# Editing an antibody Fv against DnaA

The target was the chromosomal replication initiator protein DnaA from Pseudomonadota, represented by this sequence: MAKSVVSIASEIDGFMKKETMTVWTLPWSQLYVVADRERIKEAFQNDLRSALKAQALEITYGTNAVTIHRDSIFQPREWKP

The starting antibody Fv was: VH: QVQLQESGPGLVKPSETLSLTCTVSGFSMKKYELHWVRQAPGKGLEWLGVIYPLGTTYYNTPFTSRLTISVDTSKNQFSLKLSSVTAADTAVYYCARESKETLAHWGQGTLVTVSS VL: EIVLTQSPDFQSVTPKEKVTITCRASQSVEIFLHWYQQKPDQSPKLLIKHASKLMSGIPSRFSGSGSGTDFTLTINSLEAEDAATYYCQQDGIDPETFGQGTKLEIK

Predicted structure:
Amino acid sequence: MAKSVVSIASEIDGFMKKETMTVWTLPWSQLYVVADRERIKEAFQNDLRSALKAQALEITYGTNAVTIHRDSIFQPREWKP
Amino acid sequence: QVQLQESGPGLVKPSETLSLTCTVSGFSMKKYELHWVRQAPGKGLEWLGVIYPLGTTYYNTPFTSRLTISVDTSKNQFSLKLSSVTAADTAVYYCARESKETLAHWGQGTLVTVSS
Amino acid sequence: EIVLTQSPDFQSVTPKEKVTITCRASQSVEIFLHWYQQKPDQSPKLLIKHASKLMSGIPSRFSGSGSGTDFTLTINSLEAEDAATYYCQQDGIDPETFGQGTKLEIK
């Protein structure tokens, strides 16, 4: 019944592909649902980040919301004042 | 059937490194957080730290400089190393598995005595 | 870090009586407070998780209540086998911490 972080990352990747999303911003409540957890501590957040990186996904844990994006798609832009 | 069993030397000399192994069975180490807890003789329980399935660790504050928890999934084992031990590190050491909320599964414990 | 203070430290109790043990957290741990029983020379045994959820196989005379900072373990109609040391533990905020323990003895 427990989900592994690898399984959670795979489900996130699949959902984002199904919905054709390269960026997904979700409320914290949805992260608890996806992770099937009542408690999400910083150490878990770090472990999940590692699992998501294996799917070429990056996660940002904001105060208001959580954002997951496909890092490999974005073209970095140099700072030129 | 979930089982955890601690193993390692029962006697460690002061200033040396205490090294313990927990062998697990009946579950996938990739799904669960794994903890070390100790109990000095006649004293209460003291949480030492946790390792997450992909190797993220968190150590209790007094141990951050001396404690290493690691995992070897190919051997169904995770381990504890505590460096620079003193008599204050004499305790029964338990490994435990967290399942969705709590430490529901514990090993039987192994006594480690720090003495010259 | 969260300090858990149990009360009492020790209690001598007559069988069939009601026992109440409290655990106070130095700051809110929400519902992430758990109760363990430990008998001499044994590992801790989880009785109650998330303040009030009785674990499978634990007698119904055990119950827990509370949230935030104030938590209670209750044993309704104590039995001789309940002589043990009881610990509260929180895992809502790292590092995880245990209370100092409450030892129950049978009169």

Residues are numbered sequentially along each chain, and the antibody's are labelled VH or VL. All structures and binding effects here were computed, not measured.

The site on DnaA combined a charged loop (Asp36, Arg37, Glu38, Arg39, Lys41), a helix including Glu42 through Ala51, and the N-terminus. Acidic residues from both antibody chains faced the loop, while CDR-H2 lay against the helix. Each design was made from the best one so far, called the parent sequence, and compared with it.

Design 1 was VH E33D + VL G92D + VL E96L. VH Glu33 and VL Glu96 had formed salt bridges with DnaA's Arg37 and Lys41, respectively, while VL Gly92 grazed the loop. Predicted binding was much weaker, and no reliable pose emerged. Shortening one acid and removing another may have broken both bridges.

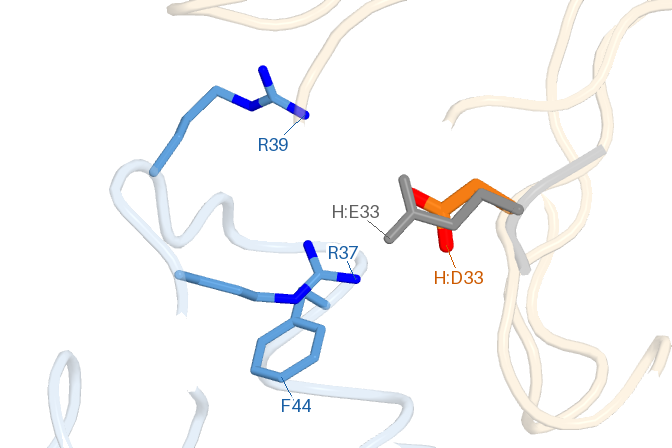
VH E33D overlaid on the parent pose, with the old side chain gray, the new one orange and DnaA's Arg37, Arg39 and Phe44 blue. In every panel, a dashed line is a polar contact in that particular model; the text counts only contacts that most of the models share.

Design 2, VL G92K, replaced only the glycine that brushed DnaA's Arg39 and Lys41. Predicted binding became stronger, making this the parent sequence. The lysine touched those residues just as lightly, so the contacts did not explain the gain.

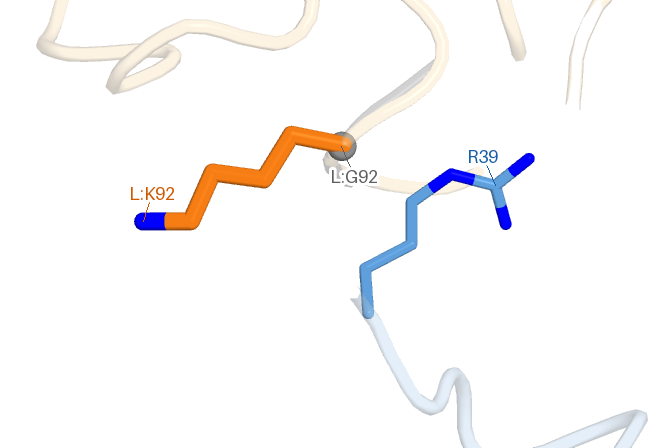
VL G92K beside DnaA's Arg39.

Design 3 combined VH T56R + VL K92T + VL D94W. VH Thr56 had rested on DnaA's Ala43 and hydrogen-bonded to Asp47, VL Lys92 skimmed the loop, and VL Asp94 paired with its Lys41. The result was far weaker predicted binding, without a dependable pose. Two bulky replacements may not have fitted where small polar groups had sat.

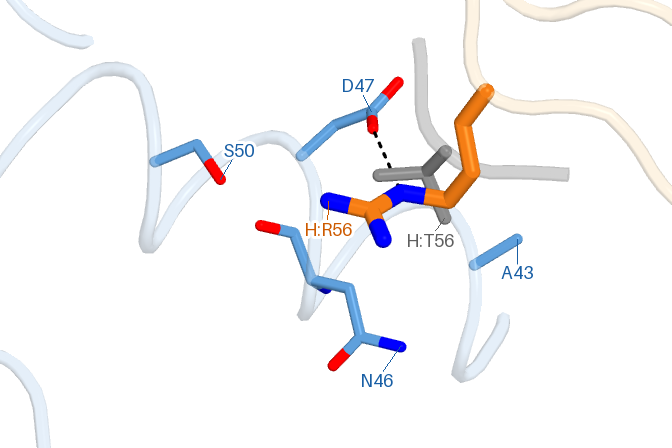
VH T56R with DnaA's Ala43, Asn46, Asp47 and Ser50.

Design 4, VH K31E, reversed a charge in loose contact with DnaA's first four residues. Predicted binding was essentially unchanged, and the parent sequence stayed. The glutamate settled against DnaA's Ser4 and VH Glu101 gained a hydrogen bond to the target's Arg39 backbone, but VH Tyr32 lost its packing with DnaA's Ala2, perhaps an even trade.

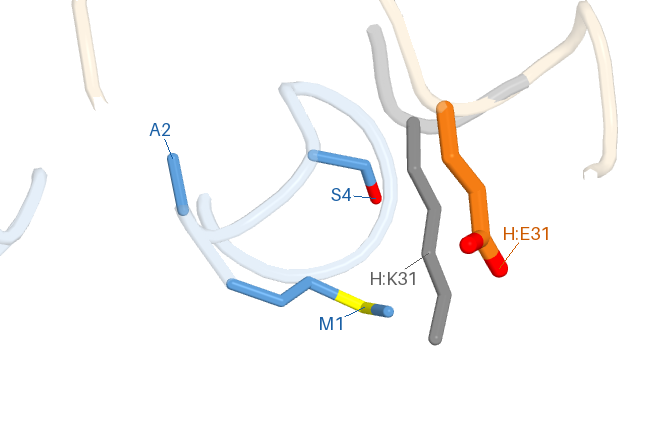
VH K31E near DnaA's Met1, Ala2 and Ser4.

Design 5, VL E96L, changed only the glutamate paired with DnaA's Lys41. This made predicted binding much weaker. Leucine hardly reached the lysine and could not balance its charge, suggesting that the salt bridge was an important anchor.

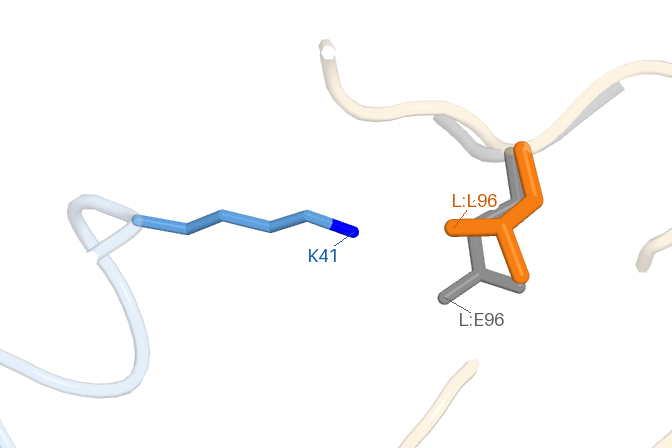
VL E96L beside DnaA's Lys41.

Design 6 was VH K31R + VH L54M + VL D91W + VL D94W. VH Lys31 had grazed DnaA's N-terminus, and VH Leu54 nestled among its Val5, Asp47, Ser50 and Ala51. The two aspartates formed salt bridges with its Arg39 and Lys41. Predicted binding was far weaker, and the pose was uncertain. Swapping two complementary charges for large rings was a plausible cause, though no edit was isolated.

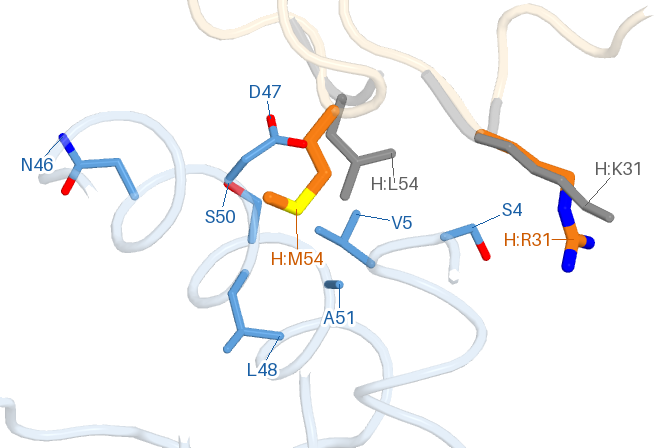
VH L54M + VH K31R overlaid on the parent pose near DnaA's Ser4, Val5, Asp47, Ser50 and Ala51.

Design 7 joined VH K31E + VH G55D + VL P95L. The lysine had brushed DnaA's N-terminus, the glycine just reached its Asp47, and the proline had no lasting contact. Stronger predicted binding made this the next parent sequence. VH Glu31 lay against DnaA's Ser4, while the other two added no contacts. VL Asp94 exchanged its bridge to the target's Lys41 for packing on Glu42 and a hydrogen bond to that residue's backbone, despite their like charges. Since VH K31E alone had been neutral, the gain probably involved one or both other edits, perhaps through loop shape.

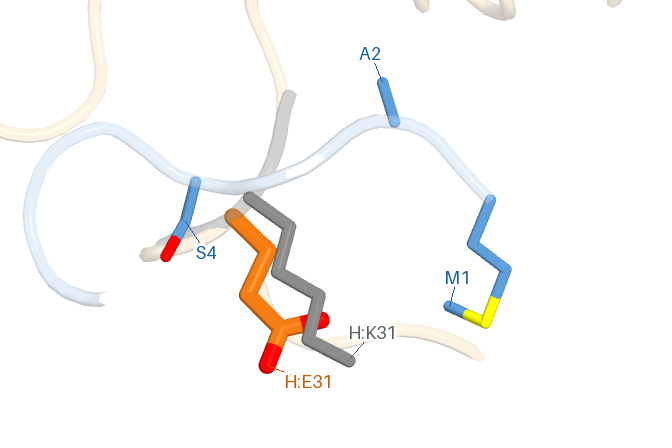
VH K31E with DnaA's Met1, Ala2 and Ser4.

Design 8, VH D55E + VL K92Y + VL I93G, changed three residues in only glancing contact with DnaA's Asp47, Arg39 and Lys41. Predicted binding came out much weaker. Yet the backbones of VL Tyr92 and VL Gly93 hydrogen-bonded to the target's Arg39 and Lys41, and VH Tyr58 engaged the helix. These added contacts left the loss unexplained.

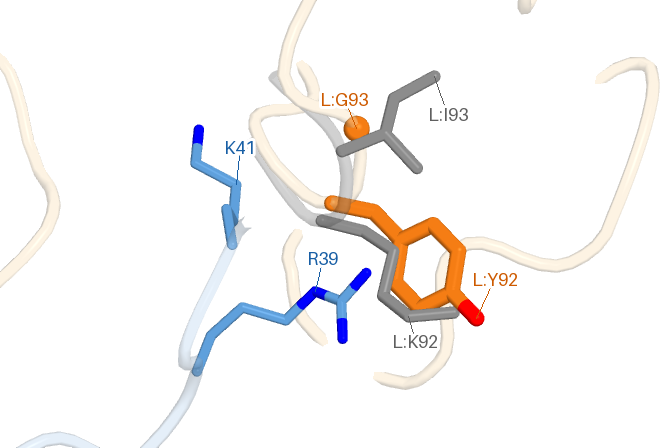
VL K92Y + VL I93G beside DnaA's Arg39 and Lys41.

Design 9 was VH E31L + VH E101P + VL I31E. VH Glu31 had touched DnaA's Ser4, and VL Ile31 skimmed its Glu38. VH Glu101 lay along the target's Arg37 to Arg39, making hydrogen bonds and a salt bridge to Arg39. Predicted binding was far weaker. VH Leu31 kept its contact, but VH Pro101 scarcely met the loop and VL Glu31 had no steady partner. Proline lacks both a charge and a backbone NH, and DnaA's Glu38 may have repelled the new acid.

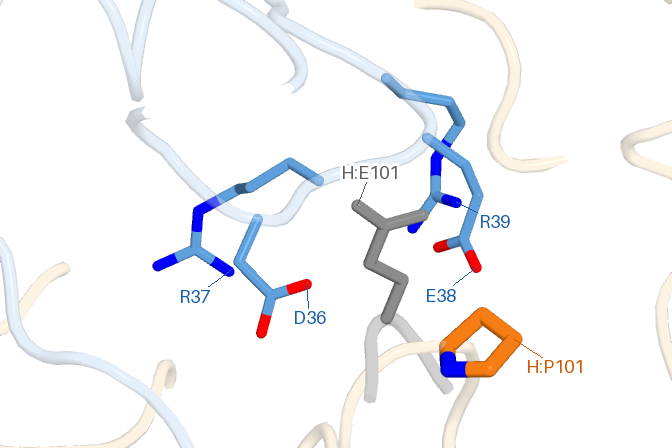
VH E101P against DnaA's Asp36 through Arg39.

Design 10 combined VH E31A + VH Y52L + VH L54M + VL D94G. The VH residues had covered DnaA's Ser4, Val5 and helix face, while VL Asp94 hydrogen-bonded to the backbone of its Glu42 and Ala43. Much weaker predicted binding followed, with no trustworthy pose. Losing aromatic packing and hydrogen bonds together may have loosened the hold on the helix.

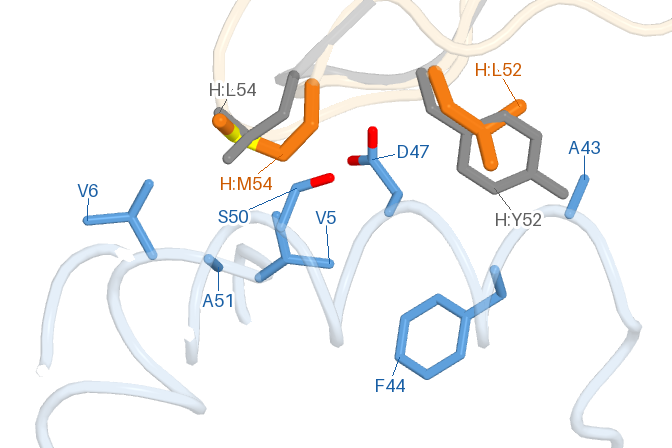
VH L54M + VH Y52L overlaid on the parent pose near DnaA's Val5, Ala43, Phe44 and Asp47.

Design 11 was VH L54R + VL H50P + VL D94G. The leucine had sat against DnaA's Val5 and Ala51, the histidine grazed its Glu38, and the aspartate held its helix backbone. Predicted binding was much weaker, and the Fv could not be placed reliably. A charge in a partly nonpolar patch, a constrained loop and lost hydrogen bonds could each have contributed.

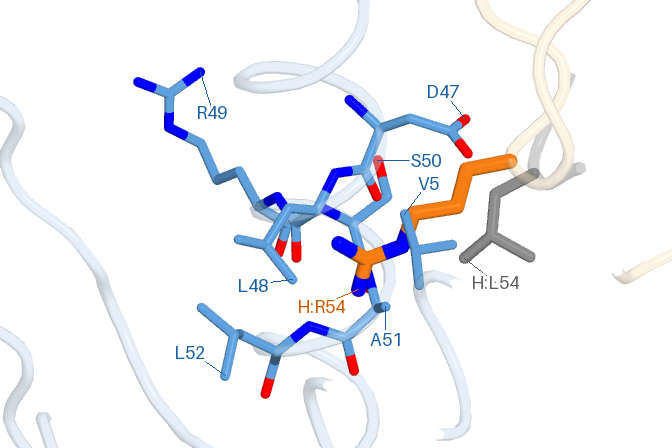
VH L54R overlaid on the parent pose near DnaA's Val5, Asp47, Ser50 and Ala51.

Design 12 joined VH E31F + VH E33D + VH E101D + VL I31T. In order, the old residues had touched DnaA's Ser4, paired with Arg37, paired with Arg39 and brushed Glu38. Predicted binding proved far weaker, leaving the pose unresolved. Aspartate keeps glutamate's charge but is one carbon shorter, so reach may have mattered.

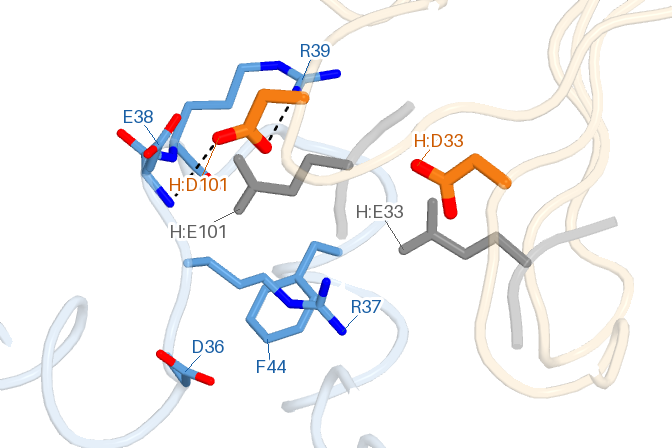
VH E101D + VH E33D with DnaA's Asp36 through Arg39 and Phe44.

Design 13 was VL I31K + VL L33V + VL K92L + VL I93N. VL Leu33 had no steady contact, and the others only skimmed DnaA's Glu38, Arg39 or Lys41. Predicted binding was stronger, and all four edits entered the parent sequence. VL Lys31 formed a salt bridge with the target's Glu38, while the other three added no contacts. That bridge was a plausible contributor, although it was never tested alone.

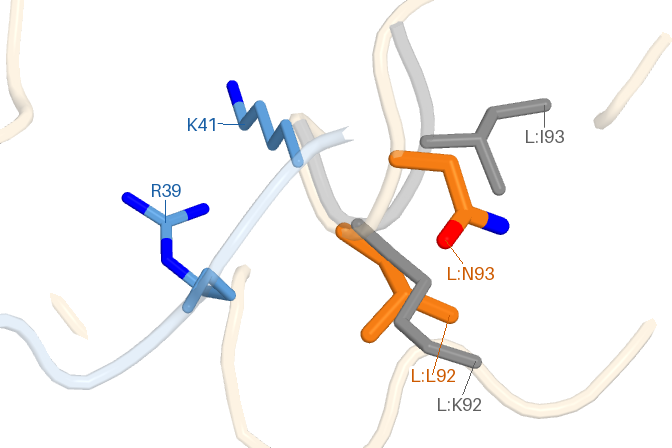
VL K92L + VL I93N beside DnaA's Arg39 and Lys41.

Design 14, VH Y52D, replaced the ring lying across DnaA's Ala43, Phe44 and Asp47. This single edit gave much weaker predicted binding and no credible pose. Aspartate probably removed a broad packing surface while putting a negative charge near the target's Asp47.

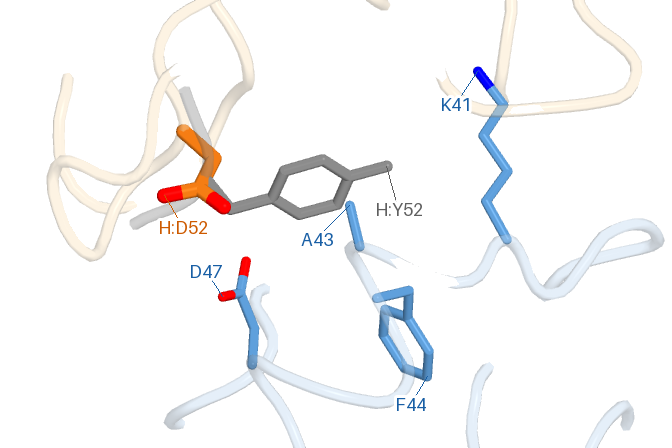
VH Y52D with DnaA's Lys41, Ala43, Phe44 and Asp47.

Design 15 combined VH E31P + VH Y32N + VH P53A. The glutamate had rested on DnaA's Ser4, the tyrosine grazed its Met1, and the proline brushed its Val5 and Asp47. Predicted binding was far weaker. VH Asn32 and VH Ala53 made new hydrogen bonds, but VH Pro31 lost contact, and VH Tyr52 and VH Thr56 gave up part of their helix packing. Moving prolines may have reshaped both VH loops.

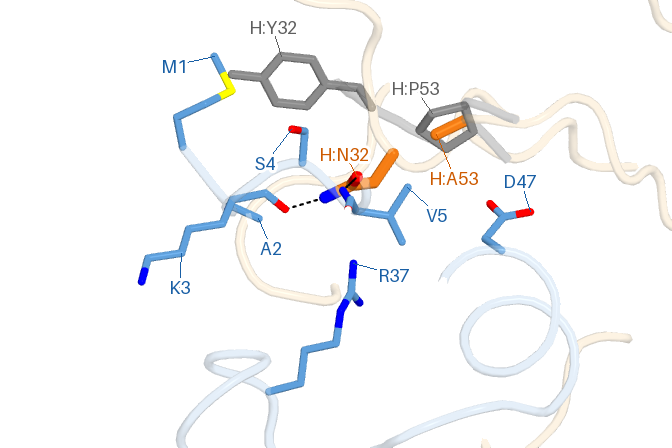
VH Y32N + VH P53A near DnaA's Met1 through Val5, Arg37 and Asp47.

Design 16, VH E33Y + VH E101P + VL D91V, replaced one acid paired with DnaA's Arg37 and two paired with its Arg39. Predicted binding became much weaker, with no settled pose. The likely reason was that both arginines lost charge partners at once.

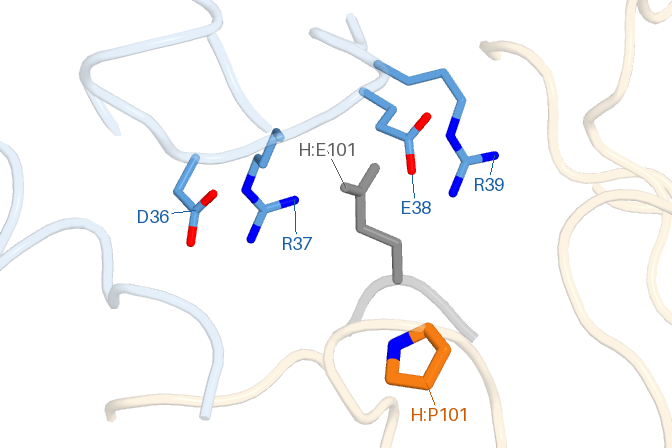
VH E101P overlaid on the parent pose beside DnaA's Asp36 through Arg39.

Design 17 was VH E31F + VH T57K + VL L92D + VL E96L. VH Glu31 had touched DnaA's Ser4, VH Thr57 had no lasting contact, VL Leu92 skimmed the loop, and VL Glu96 paired with its Lys41. Predicted binding was much weaker. VL Asp92 gained a salt bridge to the target's Arg39, but VH Glu101 lost its own. The bridge to DnaA's Lys41 also vanished, which design 5 suggested could have been enough to explain the drop.

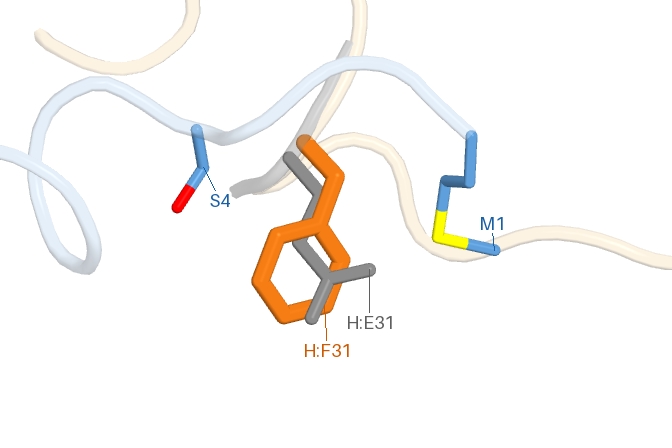
VH E31F near DnaA's Met1 and Ser4.

Design 13 was the best overall, with far stronger predicted binding than the start. It carried VH K31E + VH G55D + VL I31K + VL L33V + VL G92L + VL I93N + VL P95L, and its interface was modelled with confidence.

Its sequence was: VH: QVQLQESGPGLVKPSETLSLTCTVSGFSMKEYELHWVRQAPGKGLEWLGVIYPLDTTYYNTPFTSRLTISVDTSKNQFSLKLSSVTAADTAVYYCARESKETLAHWGQGTLVTVSS VL: EIVLTQSPDFQSVTPKEKVTITCRASQSVEKFVHWYQQKPDQSPKLLIKHASKLMSGIPSRFSGSGSGTDFTLTINSLEAEDAATYYCQQDLNDLETFGQGTKLEIK

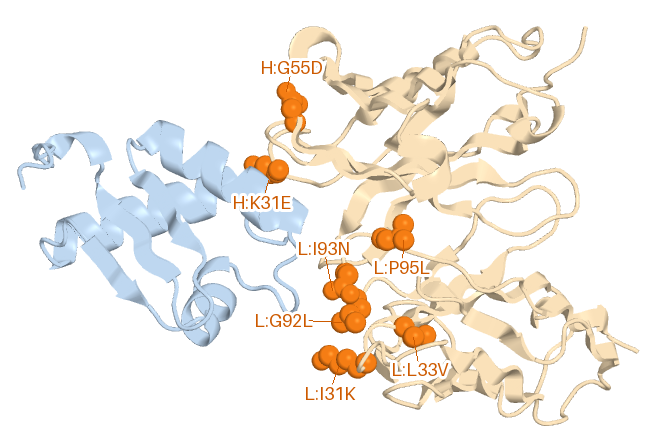
The final complex, with DnaA pale blue, the Fv pale orange and side chains that differ from the start as orange spheres.

Against DnaA's charged loop, the predictions favored matching charges: VH Glu33 for Arg37, VH Glu101 and VL Asp91 for Arg39, and VL Glu96 for Lys41. The loop's Glu38 suited positive partners, VL Lys31 and VL Lys53, with a hydrogen bond from VL His50 and packing from VL Phe32. On the helix, they favored aromatic VH Tyr52, nonpolar VH Leu54 and the small hydrogen-bonding side chains of VH Thr56 and VL Asp94. Of all these, only VL Glu96 and VH Tyr52 were tested by single edits.

The room for change lay at lightly engaged positions such as VH 31, VL 31 and VL 92. The predictions argued against removing or shortening the acids facing the loop, putting charges at VH 52, 54 or 56, and adding prolines to the binding loops, although most of those edits came in combination.